Q: The target is a bacterial NADAR family protein: MGTSALEDRWWRTVEHYFQAMKFYDEDYRERIRSCGKPKEAKALGMTRKIPLRADWEDVKNTIMLDAVRCKFMTHEVPRKLLISTGTAHIAENAPMDAYWGIGPDGAGLNRLGEILMQVRDQLQTD

The starting nanobody, numbered sequentially along its chain: QVQLQESGGGLVQAGGSLRLSCAASAALSSDIPMGWYRQAPGKERAAAAAALSGNITSAADSVKGRFTISRDNAKNTVYLQMNSLKPEDTAVYYCAALLDRGGGTWYWGQGTQVTVSS

Modelled complex:
């Protein structure tokens, strides 16, 4: 499991960071950061018992981009893999997620795939 | 150490379908990138489709919407479902895995020929 430094902390995965950044509550962020598995982080981030940060819908794409970029700048093997895809289309095949992924019918927004392709292009500067 | 064995290639008419299989000789973690590359006559080997991480896949523009990659971890096997085949899909198809040994090493199968007649 790779780690990345964001917000002056090390994060186990993109999922841990993304889910924690939904909240301003520092104790709840730390609970998410310290849990063991990405599925566990996702479950904690899906709570309705703690308010989301008020600007979440405005910042969520930037937060995802920051996490993804940090992962691929930090970790050589994932970085080489991402670059090796050249100009290929990248998709998140999440049938339950039409925003980040392509959804159940393939017509979802695929924002995660778009971010990955954007990071790929940035890593190939020059 | 790890060996990859492709199967399912052959001759098919344009518009038809094939399903390629790639069996690994040992269990691979579900987070190991695996994919399919192809080399057409007179061209360099190029990525066709790959399972990168989790649910994330890549596909060359020329095969987007027609080729689907899937993984069966219980069988240590990756599949490439190829639909709506065209003569330009004619190539040797190679299975590849990116293992974290030695700073990221690609392991390749021997290749399987796919020939699409018009």
């Amino acid at each position: 499991m790779g780690t990345s430094a964001l917000e002056d902390r090390w994060w186990r995965t993109v999922e841990h960071y993304f889910q924690a950044m939904k909240f301003y509550d520092e104790d709840y962020r730390e609970r998410i950061r310290s849990c063991g598995k990405p599925k566990e982080a996702k479950a904690l981030g899906m709570t309705r018992k703690i308010p989301l940060r008020a600007d979440w819908e405005d910042v969520k794409n930037t937060i995802m981009l920051d996490a993804v970029r940090c992962k691929f700048m930090t970790h050589e093997v994932p970085r080489k893999l991402l670059i090796s895809t050249g100009t290929a289309h990248i998709a998140e095949n999440a049938p339950m997620d039409a925003y980040w992924g392509i959804g159940p019918d393939g017509a979802g927004l695929n924002r995660l795939g778009e971010i990955l392709m954007q990071v790929r292009d940035q890593l190939q500067t020059d | 150490q790890v060996q990859l064995q492709e199967s399912g290639g052959g001759l098919v008419q344009a518009g038809g379908s094939l399903r390629l299989s790639c069996a690994a000789s040992a269990a691979l973690s579900s987070d190991i990138p695996m994919g399919w590359y192809r080399q057409a006559p007179g061209k360099e080997r190029a990525a066709a489709a790959a399972a990168l991480s989790g649910n994330i896949t890549s596909a060359a523009d020329s095969v987007k919407g027609r080729f689907t990659i899937s993984r069966d971890n219980a069988k240590n096997t990756v599949y490439l479902q190829m639909n709506s085949l065209k003569p330009e899909d004619t190539a040797v198809y190679y299975c590849a895995a990116l293992l974290d040994r030695g700073g990221g090493t690609w392991y390749w199968g021997q290749g399987t020929q796919v020939t699409v007649s018009s």

A: All structures and binding effects here are computed estimates, untested by experiment.

Q: The first step changes binder Asn55 to Lys in CDR2 and Trp106 to Met in CDR3. Asn55 hydrogen-bonds to target Asn93, and Trp106 rests on target Leu81. Worth it?

A: Probably not; binding is predicted to fall sharply. No reliable complex emerges, leaving the cause unclear.

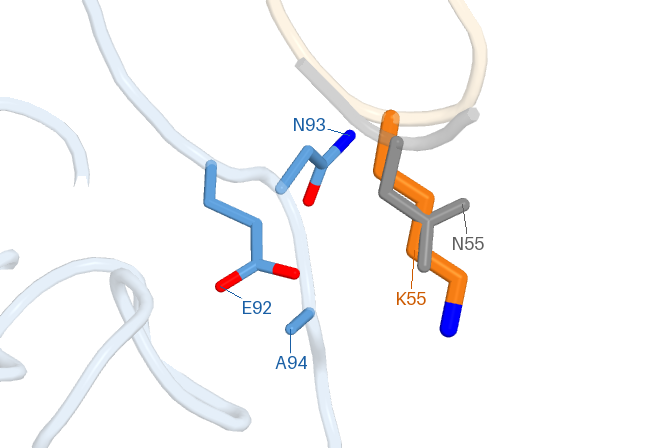
Asn55 to Lys near target Glu92 and Asn93, with the old side chain gray, the new orange and the target blue. Only one of the repeated predictions is pictured each time, with dashes for its possible hydrogen bonds; the description keeps to bonds found in a majority of the models.

Q: Can I order Pro33 to Val, Ser58 to Met and Gly103 to Asn without losing binding? In CDR1, CDR2 and CDR3 respectively, they touch target Leu81, Thr85 and, faintly, Val77 and Lys80.

A: No, binding likely drops steeply. The pose is uncertain, though methionine may crowd Thr85.

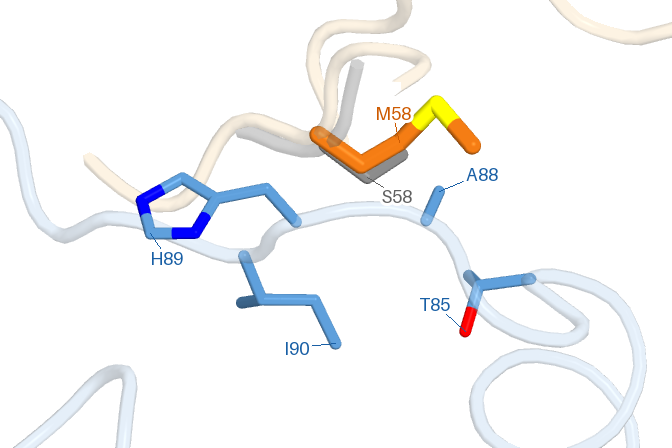
Ser58 to Met near target Thr85 and Ile90.

Q: Say whether Ile32 to Val with Asn55 to Ser hurts or helps. Ile32, in CDR1, has no lasting target contact; Asn55 bonds to target Asn93.

A: It is predicted to help, and becomes the template. Ser55 keeps the backbone bonds and adds a hydrogen bond to target Glu92. That may explain the gain, though Val32 could contribute indirectly.

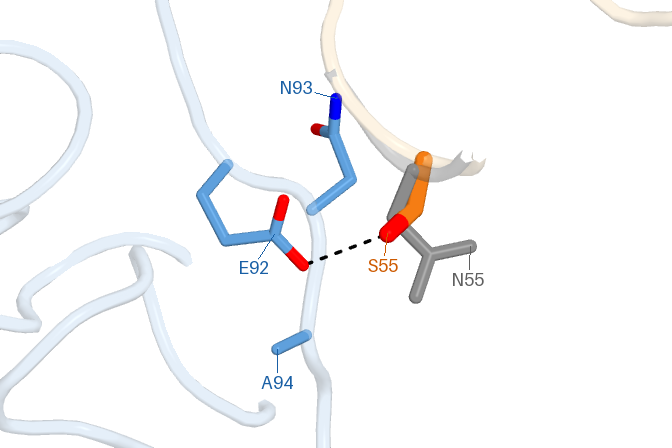
Asn55 to Ser near target Glu92 and Asn93.

Q: Do Ser55 to Ala, Ser58 to Asn and Gly104 to Arg damage the interface? Ser55 bonds to target Glu92 and Asn93, Ser58 meets Thr85, and Gly104 grazes Val77 and Lys80.

A: Yes, binding likely suffers badly, with no dependable pose. Alanine lacks the hydroxyl for Glu92, and arginine might repel Lys80.

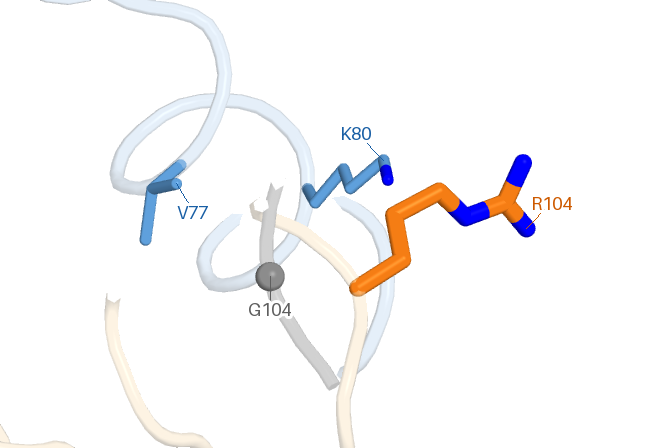
Gly104 to Arg, overlaid on the template's pose, near target Val77 and Lys80.

Q: Binder Ala59 pairs backbones with target His89, and Asp100 touches target Val77. Does Ala59 to Gly with Asp100 to Asn reduce binding?

A: Yes, a large reduction is predicted, without a trustworthy pose. Glycine's flexibility might loosen the pairing, or the lost charge might matter.

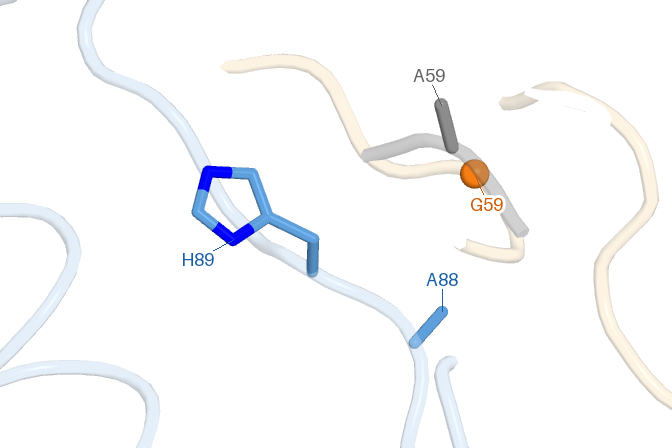
Ala59 to Gly near target Ala88 and His89.

Q: Determine whether binding rises after Ser55 to Gly, Ile56 to Val and Thr57 to Glu. These CDR2 residues contact target Glu92 and Asn93, Leu116, and Ala91 and Asn93, respectively.

A: No, predicted binding falls far. Val56 and Glu57 keep their partners, but Gly55 retains only the backbone pairing with Asn93. Losing the Glu92 bond may contribute, as may placing another acid near Glu92.

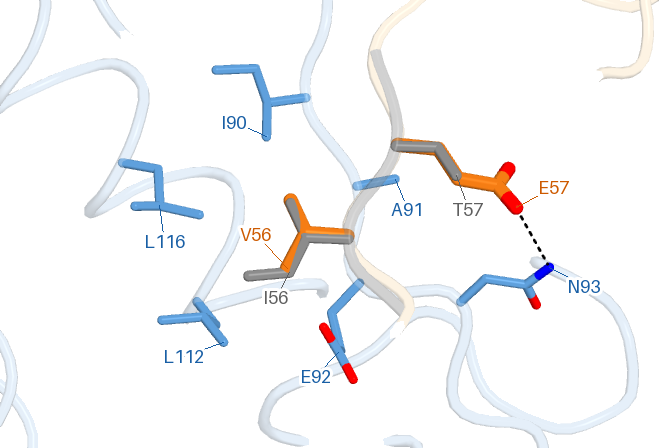
Ile56 to Val and Thr57 to Glu near target Ala91, Asn93 and Leu116.

Q: Are Gly103 to Asn and Gly104 to Trp worth it? Gly103's backbone bonds to target Lys80; Gly104 only brushes Val77 and Lys80.

A: Probably, yes. A gain is predicted, making this the template. Trp104 lies against target Lys80 and Leu81, while Asn103 has no steady partner. Binder Ile56 gains target Leu112 and Arg101 gains Val77, though CDR2 loses some contact with Asn93 and Thr85. Added nonpolar burial may outweigh those losses.

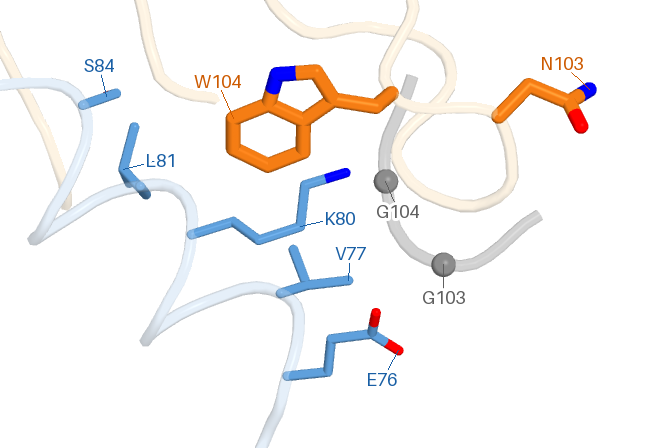
Gly103 to Asn and Gly104 to Trp near target Lys80 and Leu81.

Q: Can I safely order Gly54 to Pro, Ser58 to Ala and Trp104 to Gly? Gly54 has no steady contact, Ser58 skims target Thr85 and Ala88 through Ile90, and Trp104 covers Lys80 and Leu81.

A: Yes, binding should improve, and this becomes the template. Ala58 packs against Thr85, and Gly104's backbone bonds to Lys80. The Leu112 and Arg101 contacts go, but binder framework residues join in: Tyr37 bonds to target Ser84 and Ala47 meets Thr85. Alanine may allow closer seating, and proline may stiffen CDR2.

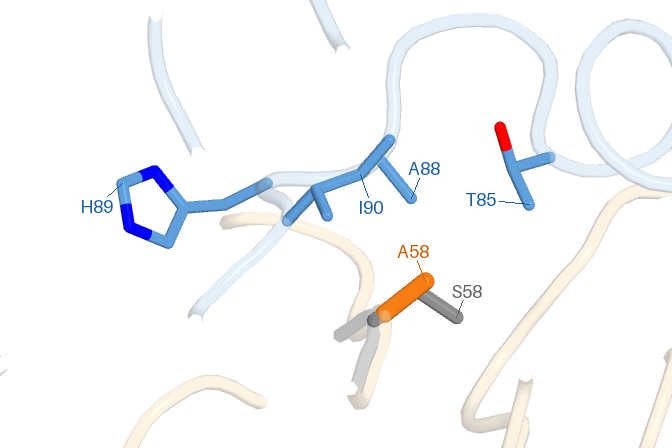
Ser58 to Ala near target Thr85 and Ile90.

Q: Do Ser55 to Arg, Ile56 to Thr and Ala58 to Ile hurt or help? Ser55 bonds to target Glu92 and Asn93, Ile56 lies on Glu92 and Leu116, and Ala58 on Thr85.

A: They hurt predicted binding greatly. Arg55 loses the Glu92 bond; Thr56 makes one but leaves Leu116. Ile58 also reaches target Ala88 and Ile90, yet the framework contacts vanish, suggesting its bulk props the binder away.

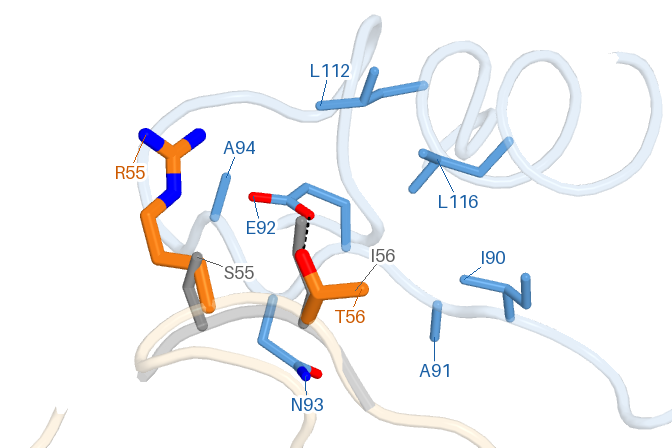
Ser55 to Arg and Ile56 to Thr near target Glu92 and Leu116.

Q: Would Pro33 to His with Leu98 to Ile damage the interface? Both touch target Leu81, and Leu98, in CDR3, also touches Val77.

A: No, binding likely holds; the template stays. Both keep their partners and Ile98 adds target Lys80, while binder Asn103 loses contacts with Glu76 and Lys80. These shifts may cancel.

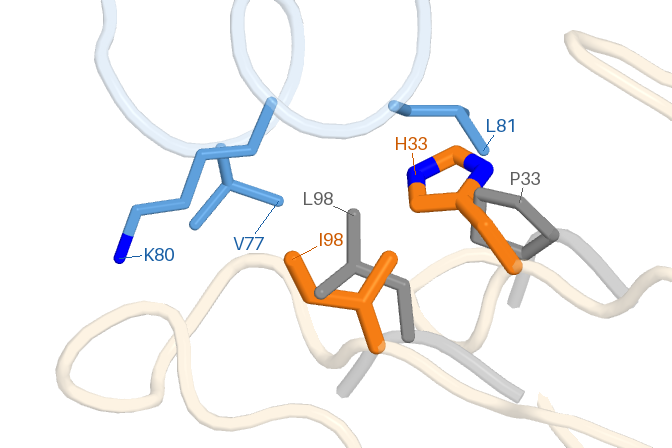
Pro33 to His and Leu98 to Ile near target Val77, Lys80 and Leu81.

Q: Does Ala59 to Leu with Asp100 to Glu reduce binding? Ala59 pairs with target His89, and Asp100 hardly reaches Val77.

A: No, predicted binding holds, leaving the template unchanged. Glu100 packs against Val77, and Leu59 keeps the pairing, which uses backbone atoms and so plausibly tolerates a larger side chain.

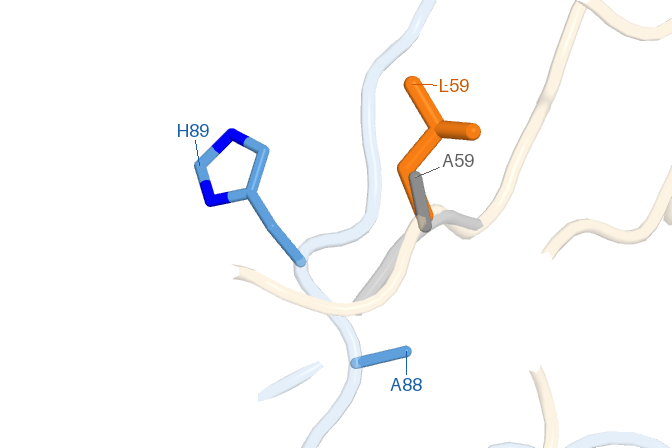
Ala59 to Leu near target Ala88 and His89.

Q: Does binding rise after Ser55 to Thr and Ala58 to Ser? Ser55 bonds to target Glu92 and Asn93; Ala58 sits against Thr85.

A: No, it is expected to fall. Both keep those contacts, but binder Tyr37, Leu52 and Leu98 lose packing on target Ser84, Ile90 and Val77, respectively. A hydroxyl at 58 may disturb the seating.

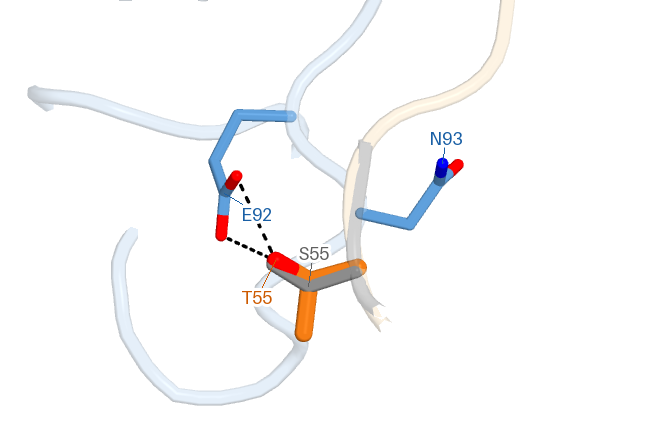
Ser55 to Thr near target Glu92 and Asn93.

Q: What about Thr57 to Tyr, Ala58 to Gln and Ala59 to Gln? Thr57 bonds to target Ala91 and Asn93, Ala58 meets Thr85, and Ala59 pairs with His89. Worth it?

A: Probably not; a steep fall is predicted, with no credible pose. Enlarging all three may obstruct pairing with the target's strand.

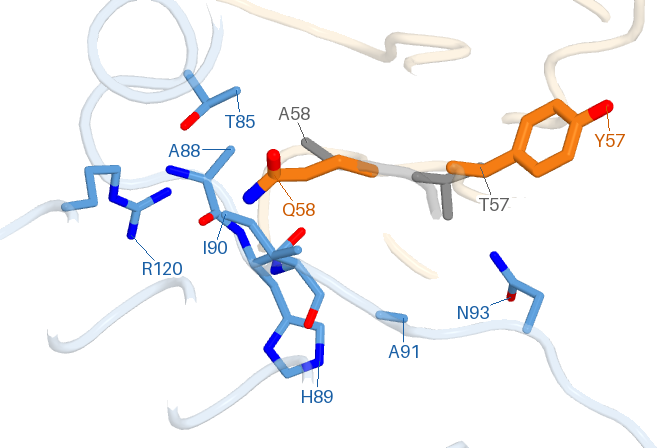
Thr57 to Tyr and Ala58 to Gln, overlaid on the template's pose, near target Thr85, Ala91 and Asn93.

Q: Can I order Pro33 to Ala with Ser55 to Thr without losing binding? Pro33 touches target Leu81; Ser55 bonds to Glu92 and Asn93.

A: Yes, binding should hold steady; the template stays. These contacts persist, threonine presumably supplying the same hydroxyl. That points toward Ser58 in the earlier Thr55 pairing.

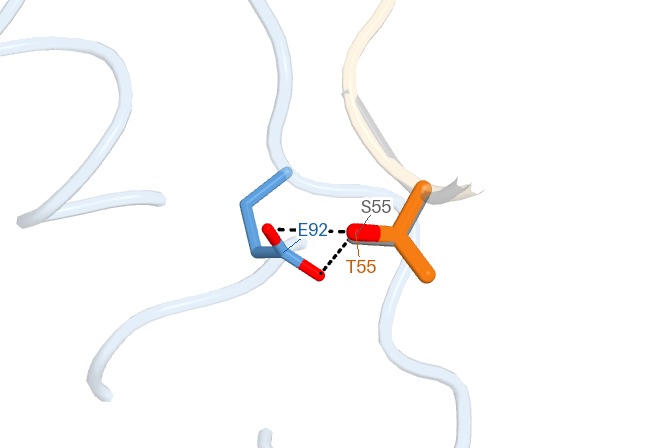
Ser55 to Thr near target Glu92.

Q: Say whether Leu52 to Tyr with Thr57 to Asp hurts or helps. Leu52, in CDR2, nestles among target Leu81, Thr85 and Ile90; Thr57 bonds to Ala91 and Asn93.

A: It is predicted to hurt severely, and no pose is convincing. Tyrosine may overfill that largely nonpolar patch, or aspartate may suit the strand poorly.

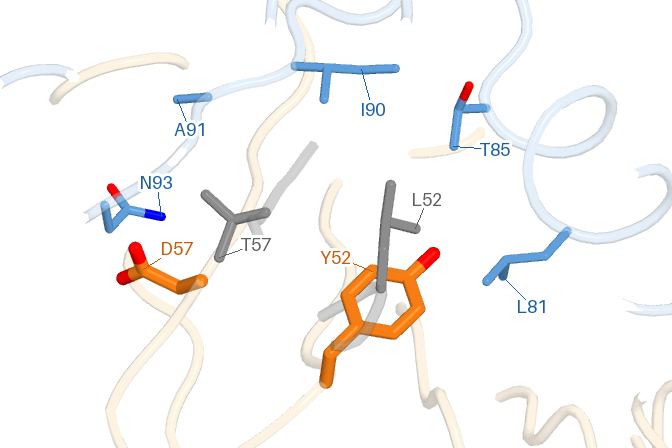
Leu52 to Tyr and Thr57 to Asp, overlaid on the template's pose, near target Leu81, Ile90 and Asn93.

Q: Do Ala58 to Leu and Asn103 to Asp damage the interface? Ala58 meets target Thr85, and in this template Asn103 bonds to Glu76 and, through its backbone, Lys80.

A: Yes, binding likely suffers heavily. The pose is unresolved, but leucine could crowd Thr85 and aspartate could repel Glu76.

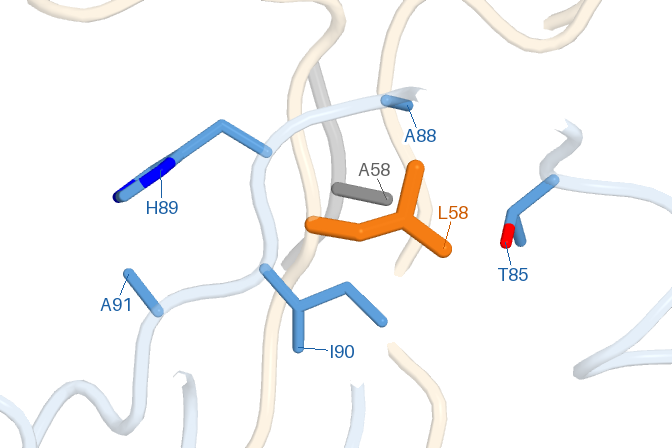
Ala58 to Leu near target Thr85 and Ile90.

Q: Does Ser55 to Thr with Asn103 to Gly reduce binding? Ser55 bonds to target Glu92 and Asn93, and Asn103 to Glu76 and Lys80.

A: No, modeled binding holds, and the template stays. Thr55 keeps its bonds. Gly103 loses Glu76 but keeps the backbone bond to Lys80, so the Glu76 contact seems dispensable.

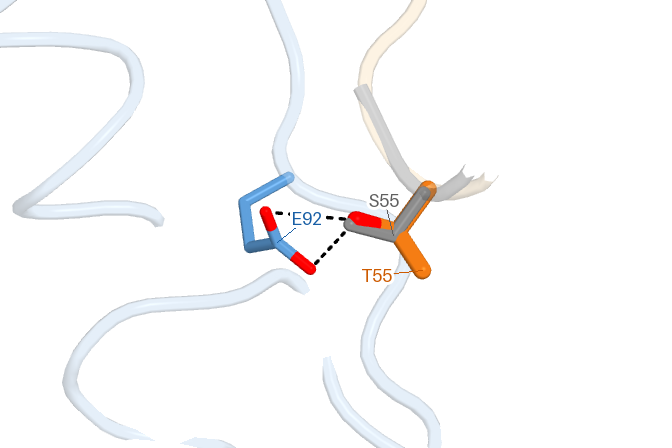
Ser55 to Thr near target Glu92.

Q: Which design comes out best?

A: The template carrying Ile32 to Val, Gly54 to Pro, Asn55 to Ser, Ser58 to Ala and Gly103 to Asn. It is predicted to bind far better than the start, with a confidently modeled interface: QVQLQESGGGLVQAGGSLRLSCAASAALSSDVPMGWYRQAPGKERAAAAAALSPSITAAADSVKGRFTISRDNAKNTVYLQMNSLKPEDTAVYYCAALLDRGNGTWYWGQGTQVTVSS

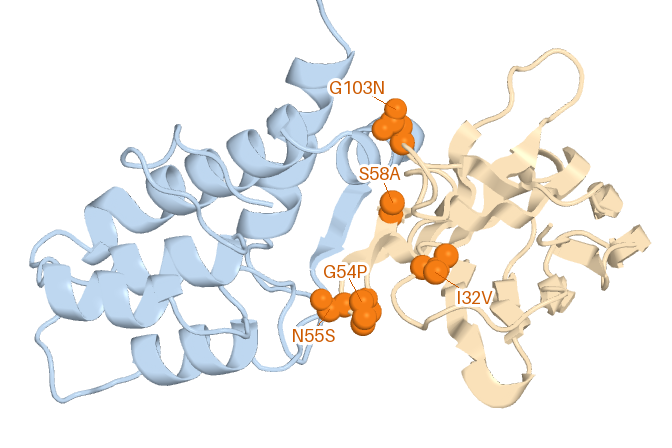
The final complex, target pale blue and binder pale orange, with side chains that differ from the start as orange spheres.

Q: What does this target want from a binder?

A: The predictions favor CDR2 running along the target's strand, with binder residues 55, 57 and 59 pairing backbones with target Asn93, Ala91 and His89. They prefer serine or threonine at 55 for Glu92, isoleucine at 56 against Leu116, threonine at 57, and alanine at 58 against Thr85.

On the target's helix, they favor nonpolar cover around Leu81 from binder Pro33, Leu52, Leu98 and Trp106, with framework Tyr37 and Ala47 reaching Ser84 and Thr85, and CDR3's backbone bonding to Lys80. Binder positions 33, 59 and 98 allow some variation.

Every step placed changes together, so individual blame remains an inference. Still, the predictions argue against anything larger than serine at 58, losing the hydroxyl at 55, acids at 57 or 103, and tyrosine at 52 or 57.